Designing a nanobody against a Bacteroidota capsid protein

Target capsid protein sequence: MKYIPSIAFEEMSGSAKGVTAAKVKSRKYIRNRGYGGSTRTSYQASVKAVFKQLSQAWKGLTNAQILAWNAAANTAEGRSVLGTKSKISGCNLFMRLNYWVVYCGGSIMTAVPTLSGIEAPADATVVLSSSAMTFQLADIPSDVTNLKLIIQASEPQGNGITRAYSKAAAFGDPLTPVTTAIDIKSDYDEKCGAPSAGYPKVFFRYFYVNTATGEKSGEKMASAVLSA

Starting nanobody, numbered sequentially along the chain: QVQLVESGGGMVQPGGSLRLSCAASGFFLIFLRASWVRRAPGKGPEWVSTIGRLFGDTSYADSVKGRFTISRDNAKNTLYLQMNSLKPEDTALYYCTADTTSDYYYPIEEFEYWGQGTQVTVSS

Computed backbone of the complex, before any changes:
């Protein structure tokens, strides 16, 4: 993939390359000011549109593909362990896996991928101050080639709140797993507003996604309190 | 399977307006960085505008600021470029591009997907 952009760059070299680099830096500052064109309602409507288009893609599958997805769904989690005898359809599996593939920037899978599962992430430490919000995993898998870390966070919560993990929502991009501290403050503050003395608590849910299969790991939880 | 298809180009007089569209299939523009790039006759390619993934932060080349507006309709999976106050120097083949990078430092290497382009001609 990177070698194909090299050919395009050679045809586009010179002024476009220089302009692009300068605009990328300007875009970072503009991004901080220009964020406000999308709202949570607009974002939720966009997510609903993605699921509608995935449902339409399902209807375009061949009979053989539909049978393969239905067969795969018979062995997928979520049917015997939920306390109710709920079944997951091939369509539900297709939409569930493909949602995470496209969320991470991939293409819709029409063939059933090989499903092997993903272990949940290691414990995370979150440190929150007026100048930083750092997220650090204790460990990562030895092979992260097709793995992205998804971090979701609540808006800042008051001191009396002890749990708000159900309020966690998207605020940043999928991340390549690393064991070094990642400062997520800029993305968090832009989406959720900065924590304050009156609202010092933030609650996180995080999990891995396999970008090749769309499999989602179990979720882990973390929280942080703004230090004085 | 992945496609970007531009439309809406044409001939227009100076001062006129056009709206370019780029229909995406096989992936979803809300989850990608999407851009317009143009190539004028006898010149190299020029970056025009970019819209960010998810929340839609926008940026523009100085030559088009205030005249062009990039937007994305996530429900239709379509990228737009509204071009107002067109000038003869805006004459070019306009390409829709998309990429998976969130990094500001590698836009040239991260232009993974390209449309075939749509011609815009501004002349009397």
């Amino acid at each position: 993939m990177k070698y194909i952009p090299s050919i395009a760059f050679e045809e586009m070299s010179g002024s476009a390359k220089g302009v692009t680099a300068a605009k990328v830096k300007s875009r970072k500052y503009i991004r901080n000011r220009g964020y406000g064109g999308s709202t949570r309602t607009s974002y939720q409507a966009s997510v609903k549109a993605v699921f509608k288009q995935l449902s339409q893609a399902w209807k375009g599958l061949t009979n053989a593909q539909i049978l393969a997805w239905n067969a795969a769904a018979n062995t997928a989690e979520g049917r015997s362990v939920l306390g109710t005898k709920s079944k997951i359809s091939g369509c539900n599996l297709f939409m569930r896996l493909n949602y995470w593939v496209v969320y991470c920037g991939g293409s819709i899978m029409t063939a059933v991928p090989t499903l092997s599962g993903i272990e949940a992430p290691a414990d995370a430490t979150v440190v929150l101050s007026s100048s930083a919000m750092t997220f650090q995993l204790a460990d990562i898998p030895s092979d992260v080639t097709n793995l992205k870390l998804i971090i979701q966070a609540s808006e800042p919560q008051g001191n009396g709140i002890t749990r708000a993990y159900s309020k966690a929502a998207a605020f940043g991009d999928p991340l390549t797993p690393v064991t070094t501290a990642i400062d997520i403050k800029s993305d968090y503050d832009e989406k959720c507003g900065a924590p304050s003395a009156g609202y010092p608590k933030v609650f996180f849910r995080y999990f891995y996604v396999n970008t090749a299969t769309g499999e989602k790991s179990g979720e882990k939880m973390a929280s942080a309190v703004l230090s004085a | 399977q992945v496609q970007l298809v531009e439309s809406g180009g044409g001939m227009v007089q100076p001062g006129g307006s056009l709206r370019l569209s780029c229909a995406a299939s096989g992936f979803f523009l809300i989850f990608l960085r999407a851009s317009w790039v143009r190539r004028a006759p006898g010149k190299g390619p020029e970056w025009v505008s970019t819209i960010g993934r998810l929340f839609g932060d926008t940026s523009y080349a100085d030559s088009v600021k205030g005249r062009f507006t990039i937007s994305r309709d996530n429900a239709k999976n379509t990228l737009y470029l509204q071009m107002n106050s067109l000038k003869p120097e805006d004459t070019a083949l306009y390409y829709c591009t998309a990429d998976t990078t969130s990094d500001y430092y590698y836009p040239i290497e991260e232009f993974e997907y390209w449309g075939q382009g749509t011609q815009v001609t501004v002349s009397s």

All structures and binding changes described here were computed, and none was confirmed by experiment.

The first variant changed the binder from L to R at position 54, S to T at 102 and E to Q at 112. L54 had rested on target Y43 and S102 on target D173, while E112 had no stable partner. The combination was predicted to improve binding and became the baseline. In a shifted pose, T102 lost D173, but R54 kept Y43 and hydrogen-bonded to the target's G172 backbone, a possible source of the gain.

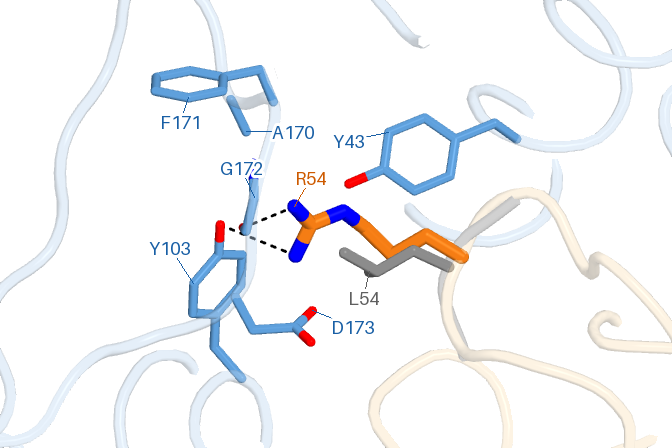
L to R at position 54 near target Y43 and G172, with the old side chain gray, the new one orange and target residues blue. The close-ups each come from a single predicted structure, whose polar contacts are dashed; some don't hold up in repeat predictions, and the text doesn't count them.

Next came R to V at position 33, which had no stable partner, and F to Q at 55, which had touched target T39, Y43 and K191. Predicted binding was essentially unchanged, so the baseline stayed. Q55 lost those contacts while binder V2 reached target S107, suggesting that the ring was dispensable or its loss offset.

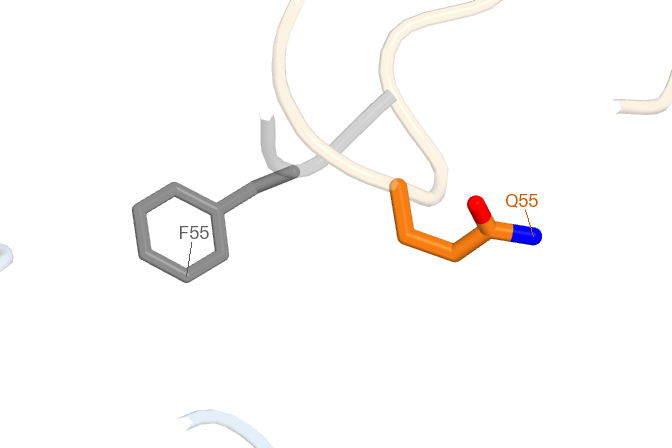
F to Q at position 55, with the old binder overlaid on the new pose.

Another variant combined F to K at position 31, T to D at 101 and Y to W at 104. Only F31 had engaged the target, at V50, Y99, V102 and Y103. This design ranked far lower, and no reliable complex emerged. Placing a charge in that hydrophobic patch was a likely cause, though it was not tested alone.

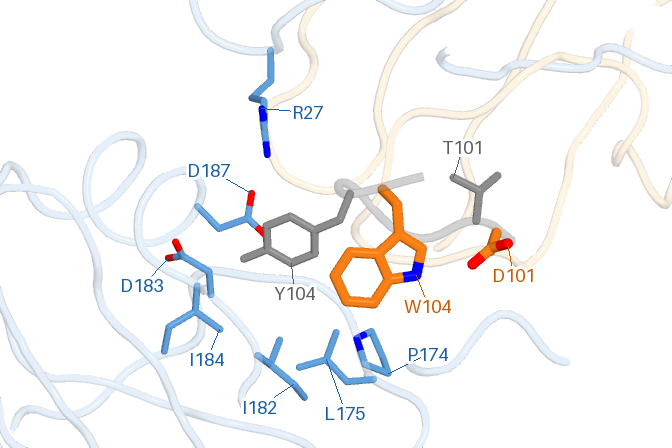
Y to W at position 104 and T to D at 101, overlaid on the earlier pose near target R27, P174 and D187.

I to L at position 30 accompanied Y to R at 105 and P to R at 107. Of these, only I30 had steady contacts, with target Y43 and S46. The result was a better predicted binder and was carried forward. The pose moved, L30 kept only S46 and neither arginine found a partner, leaving the gain unexplained.

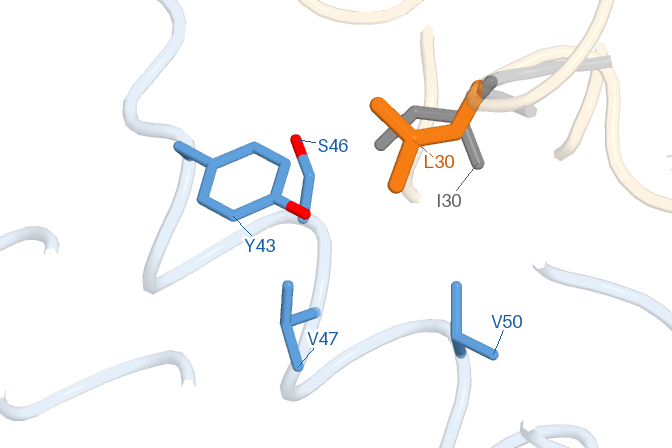
I to L at position 30 beside target Y43 and S46.

The next mutations were F to Y at position 31, R to Y at 53 and F to S at 55. F31 had occupied the hydrophobic patch, R53 had grazed target D173 and P174, and F55 had met target K191. The set was computed to be unfavorable. Y31 lost target Y99, Y53 lay against D173, and S55 only brushed target E190. Two hydrogen bonds elsewhere vanished and another formed, so the cost may have been shared.

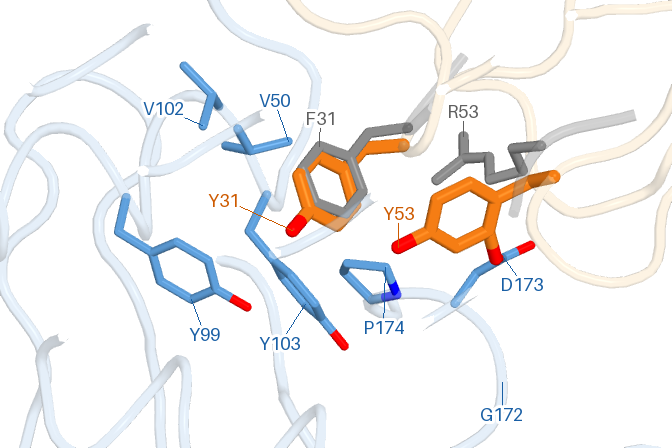
F to Y at position 31 and R to Y at 53, with target V50, Y99, Y103 and D173.

G to L at position 52 and T to G at 101 replaced residues without lasting target contacts. The variant ranked higher and became the baseline. Neither new residue engaged the target, but the binder shifted, bringing its framework V37 and W47 to target M12 and S13. An indirect effect on loop shape was plausible.

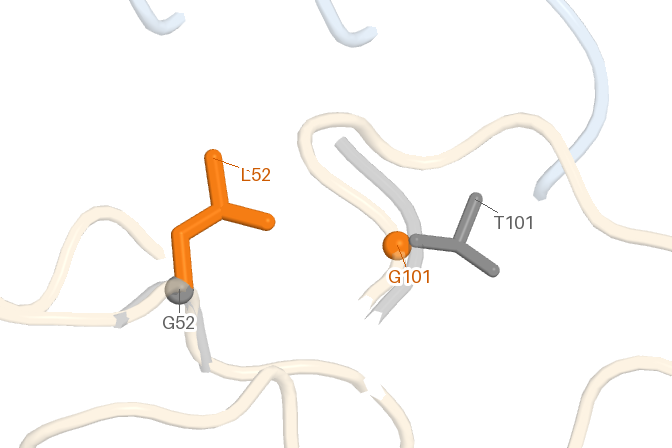
G to L at position 52 and T to G at 101, with the old binder overlaid on the new pose.

F to K at position 55 and Y to P at 106 replaced rings that by then touched target T39 and M12, respectively. The pair was computed to be favorable and was kept. K55 formed a salt bridge with target D187 and lay against E190, while P106 had no partner. The recent framework contacts disappeared, and binder F31 regained target Y99. Lysine probably suited the acidic surface.

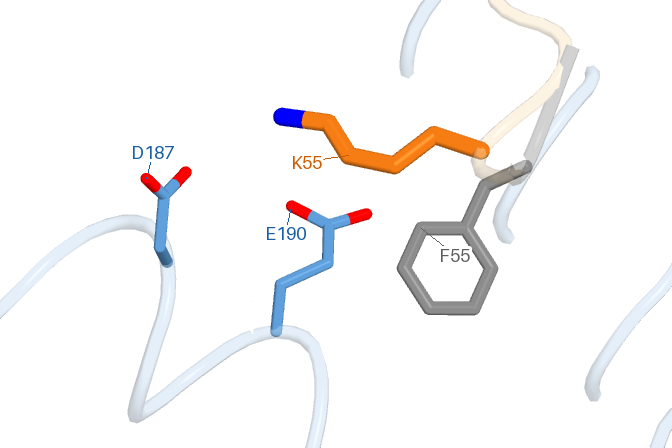
F to K at position 55 near target D187 and E190, with the old binder overlaid on the new pose.

L to S at position 32 came with R to W at 53. L32 had touched target G105, while R53 had contacted target P174, salt-bridged to D173 and hydrogen-bonded to the Y103 backbone. This was a far poorer predicted binder. S32 lost its contact, and W53, despite hydrogen-bonding to D173, provided neither the charge pair nor the backbone bond. Either mutation could have been costly.

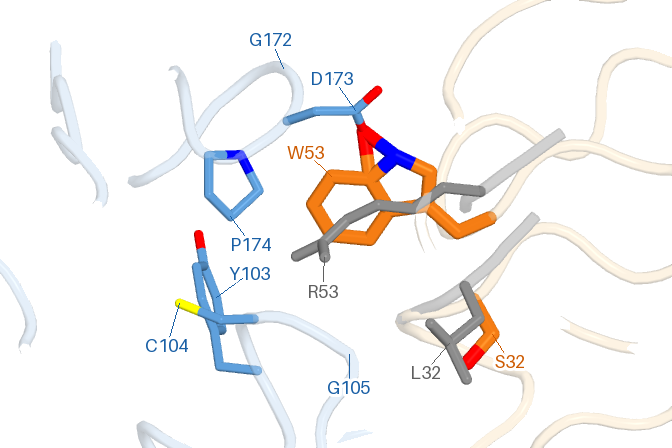
R to W at position 53 and L to S at 32, near target Y103, G105 and D173.

L to V at position 30 shortened a side chain lying on target Y43 and S46, and D to E at 103 lengthened one without a partner. The variant ranked about level, and the baseline stood. V30 kept both contacts, suggesting that a smaller aliphatic residue sufficed.

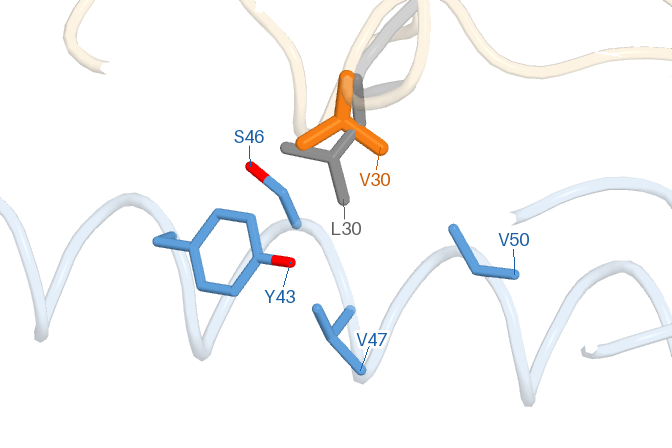
L to V at position 30 beside target Y43 and S46.

G to Q at position 26, R to K at 53 and Y to W at 104 followed. G26 had shared a backbone hydrogen bond with target I108, R53 had held target Y103, D173 and P174, and Y104 had no steady contact. Together the mutations were predicted to impair binding. Q26 preserved its bond, but K53 merely touched D173, and binder K55 lost its salt bridge as R54 gained one. Charge alone apparently could not replace arginine's branched hydrogen-bonding group.

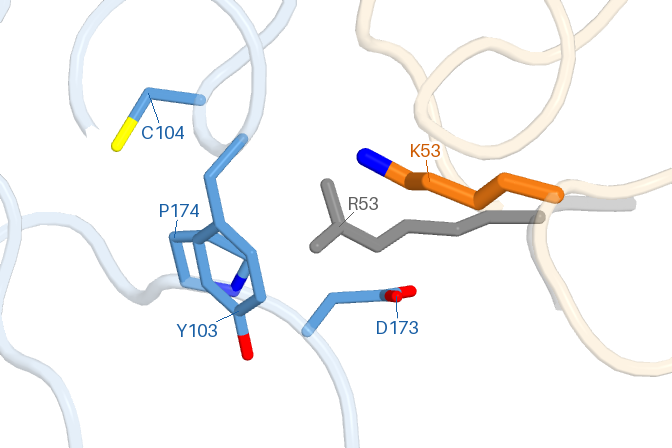
R to K at position 53 near target Y103, D173 and P174.

L to V at position 30 returned, now with F to L at 31. L30 had touched target Y43 and S46, and F31 the four residues of the hydrophobic patch. The variant ranked far lower. V30 retained its contacts, whereas L31 reached only target V102. Since valine had been tolerated earlier, losing the broad aromatic ring was the likely cause.

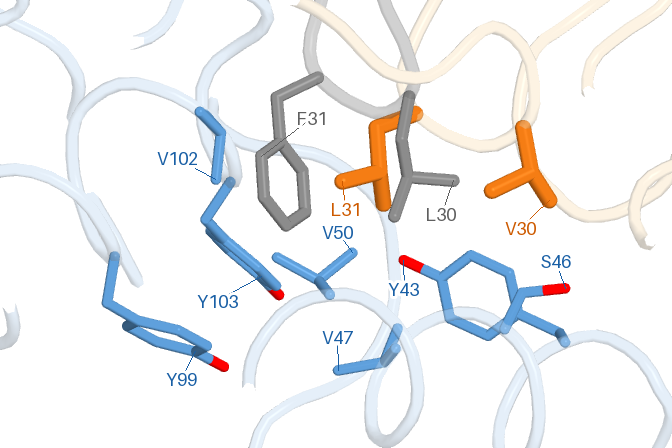
F to L at position 31 and L to V at 30, with target Y43, V50, Y99 and V102.

A further variant carried F to V at position 31, R to Y at 54 and Y to Q at 104. F31 had filled the patch, R54 had hydrogen-bonded to target Y43, and Y104 had lacked a partner. The changes were computed to be strongly unfavorable, and the binder could not be placed reliably. Valine was plausibly too small, although the other mutations may have contributed.

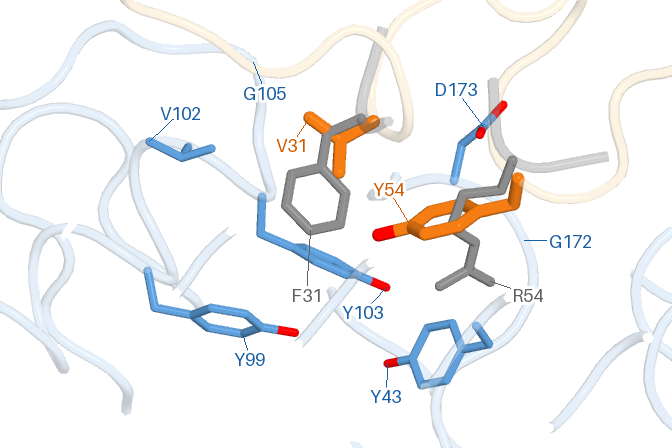
R to Y at position 54 and F to V at 31, near target Y43, Y99 and Y103.

L to R at position 30 and R to L at 54 altered two neighbors of target Y43, the first also touching S46. A poorer predicted binder resulted. R30 hydrogen-bonded to S46 and L54 only skimmed target G172. Neither held Y43, which may explain the decline.

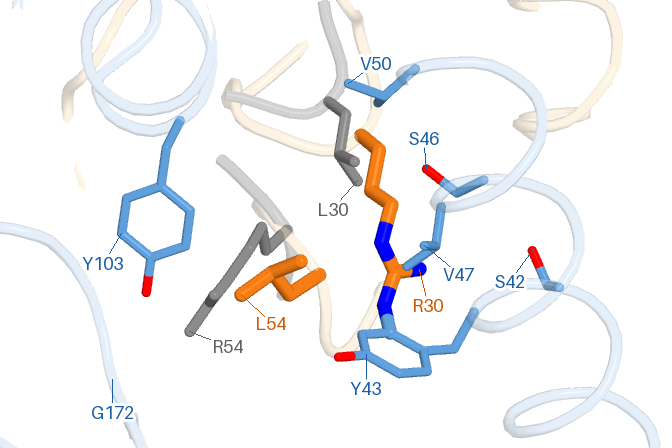
L to R at position 30 and R to L at 54, with target Y43, S46 and G172.

F to N at position 27 and F to M at 31 removed rings from target S107 and the hydrophobic patch, respectively. They were predicted to impair binding severely, and no dependable pose emerged. Flexible methionine may have substituted poorly for a flat ring, but its effect could not be separated from that of N27.

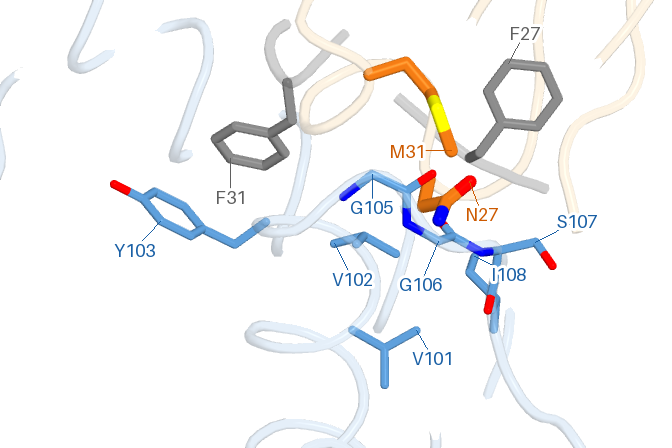
F to M at position 31 and F to N at 27, overlaid on the earlier pose near target V102, Y103 and S107.

F to M at position 28 was paired with S to N at 59. F28 had contacted target V50, Q53, V102 and I108, while S59 had no stable partner. The pair ranked lower. M28 lost I108, and binder Y113 lost its hydrogen bonds to the target backbone, suggesting that the ring helped seat the binder.

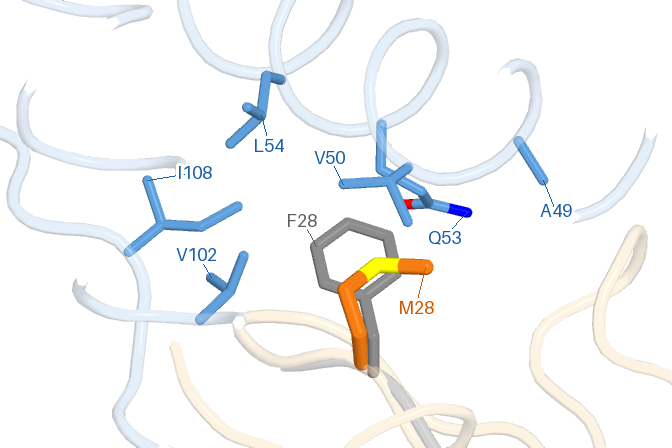
F to M at position 28 among target V50, Q53, V102 and I108.

F to W at position 31 enlarged the ring in the hydrophobic patch, while D to A at 103 and Y to R at 104 changed residues without steady contacts. This variant was computed to be unfavorable. W31 kept all four contacts and hydrogen-bonded to target Y43, but binder R53 and Y113 each lost a bond to the target backbone. The extra bulk may have disturbed them.

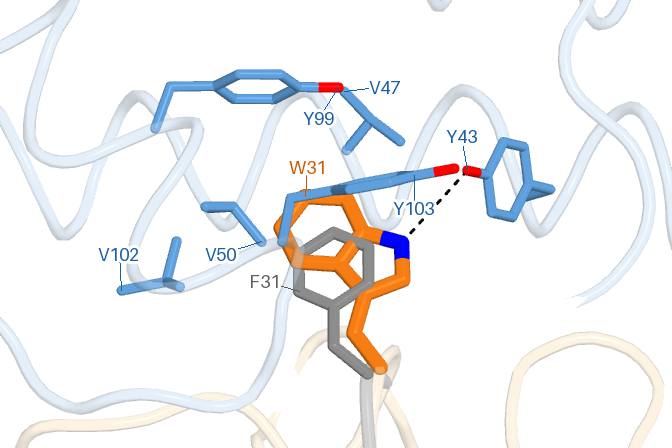
F to W at position 31 among target Y43, V50, Y99, V102 and Y103.

The best design was the baseline established by F to K at position 55 and Y to P at 106. It also carried L30, L52, R54, G101, T102, R105, R107 and Q112, ranked far higher than the start, and had a confidently modelled interface.

Final sequence: QVQLVESGGGMVQPGGSLRLSCAASGFFLLFLRASWVRRAPGKGPEWVSTILRRKGDTSYADSVKGRFTISRDNAKNTLYLQMNSLKPEDTALYYCTADTGTDYRPRIEEFQYWGQGTQVTVSS

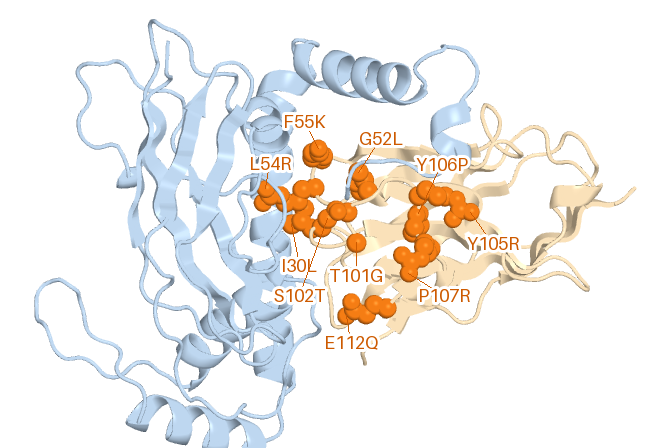
The final complex, with the target pale blue, the binder pale orange and mutated side chains as orange spheres.

Overall, the predictions favored phenylalanines at binder positions 28 and 31, covering the hydrophobic surface around target V50 and V102. They also favored arginine at 53 for target D173 and the Y103 backbone, arginine at 54 against target Y43, and lysine at 55 beside target D187 and E190. Position 30 accepted leucine or valine, while binder G26, L32 and Y113 held the target loop from G105 to I108. The changes to avoid were replacing binder F31 or R53, even conservatively, and giving up contact with target Y43. Every such variant ranked lower, although each carried more than one mutation.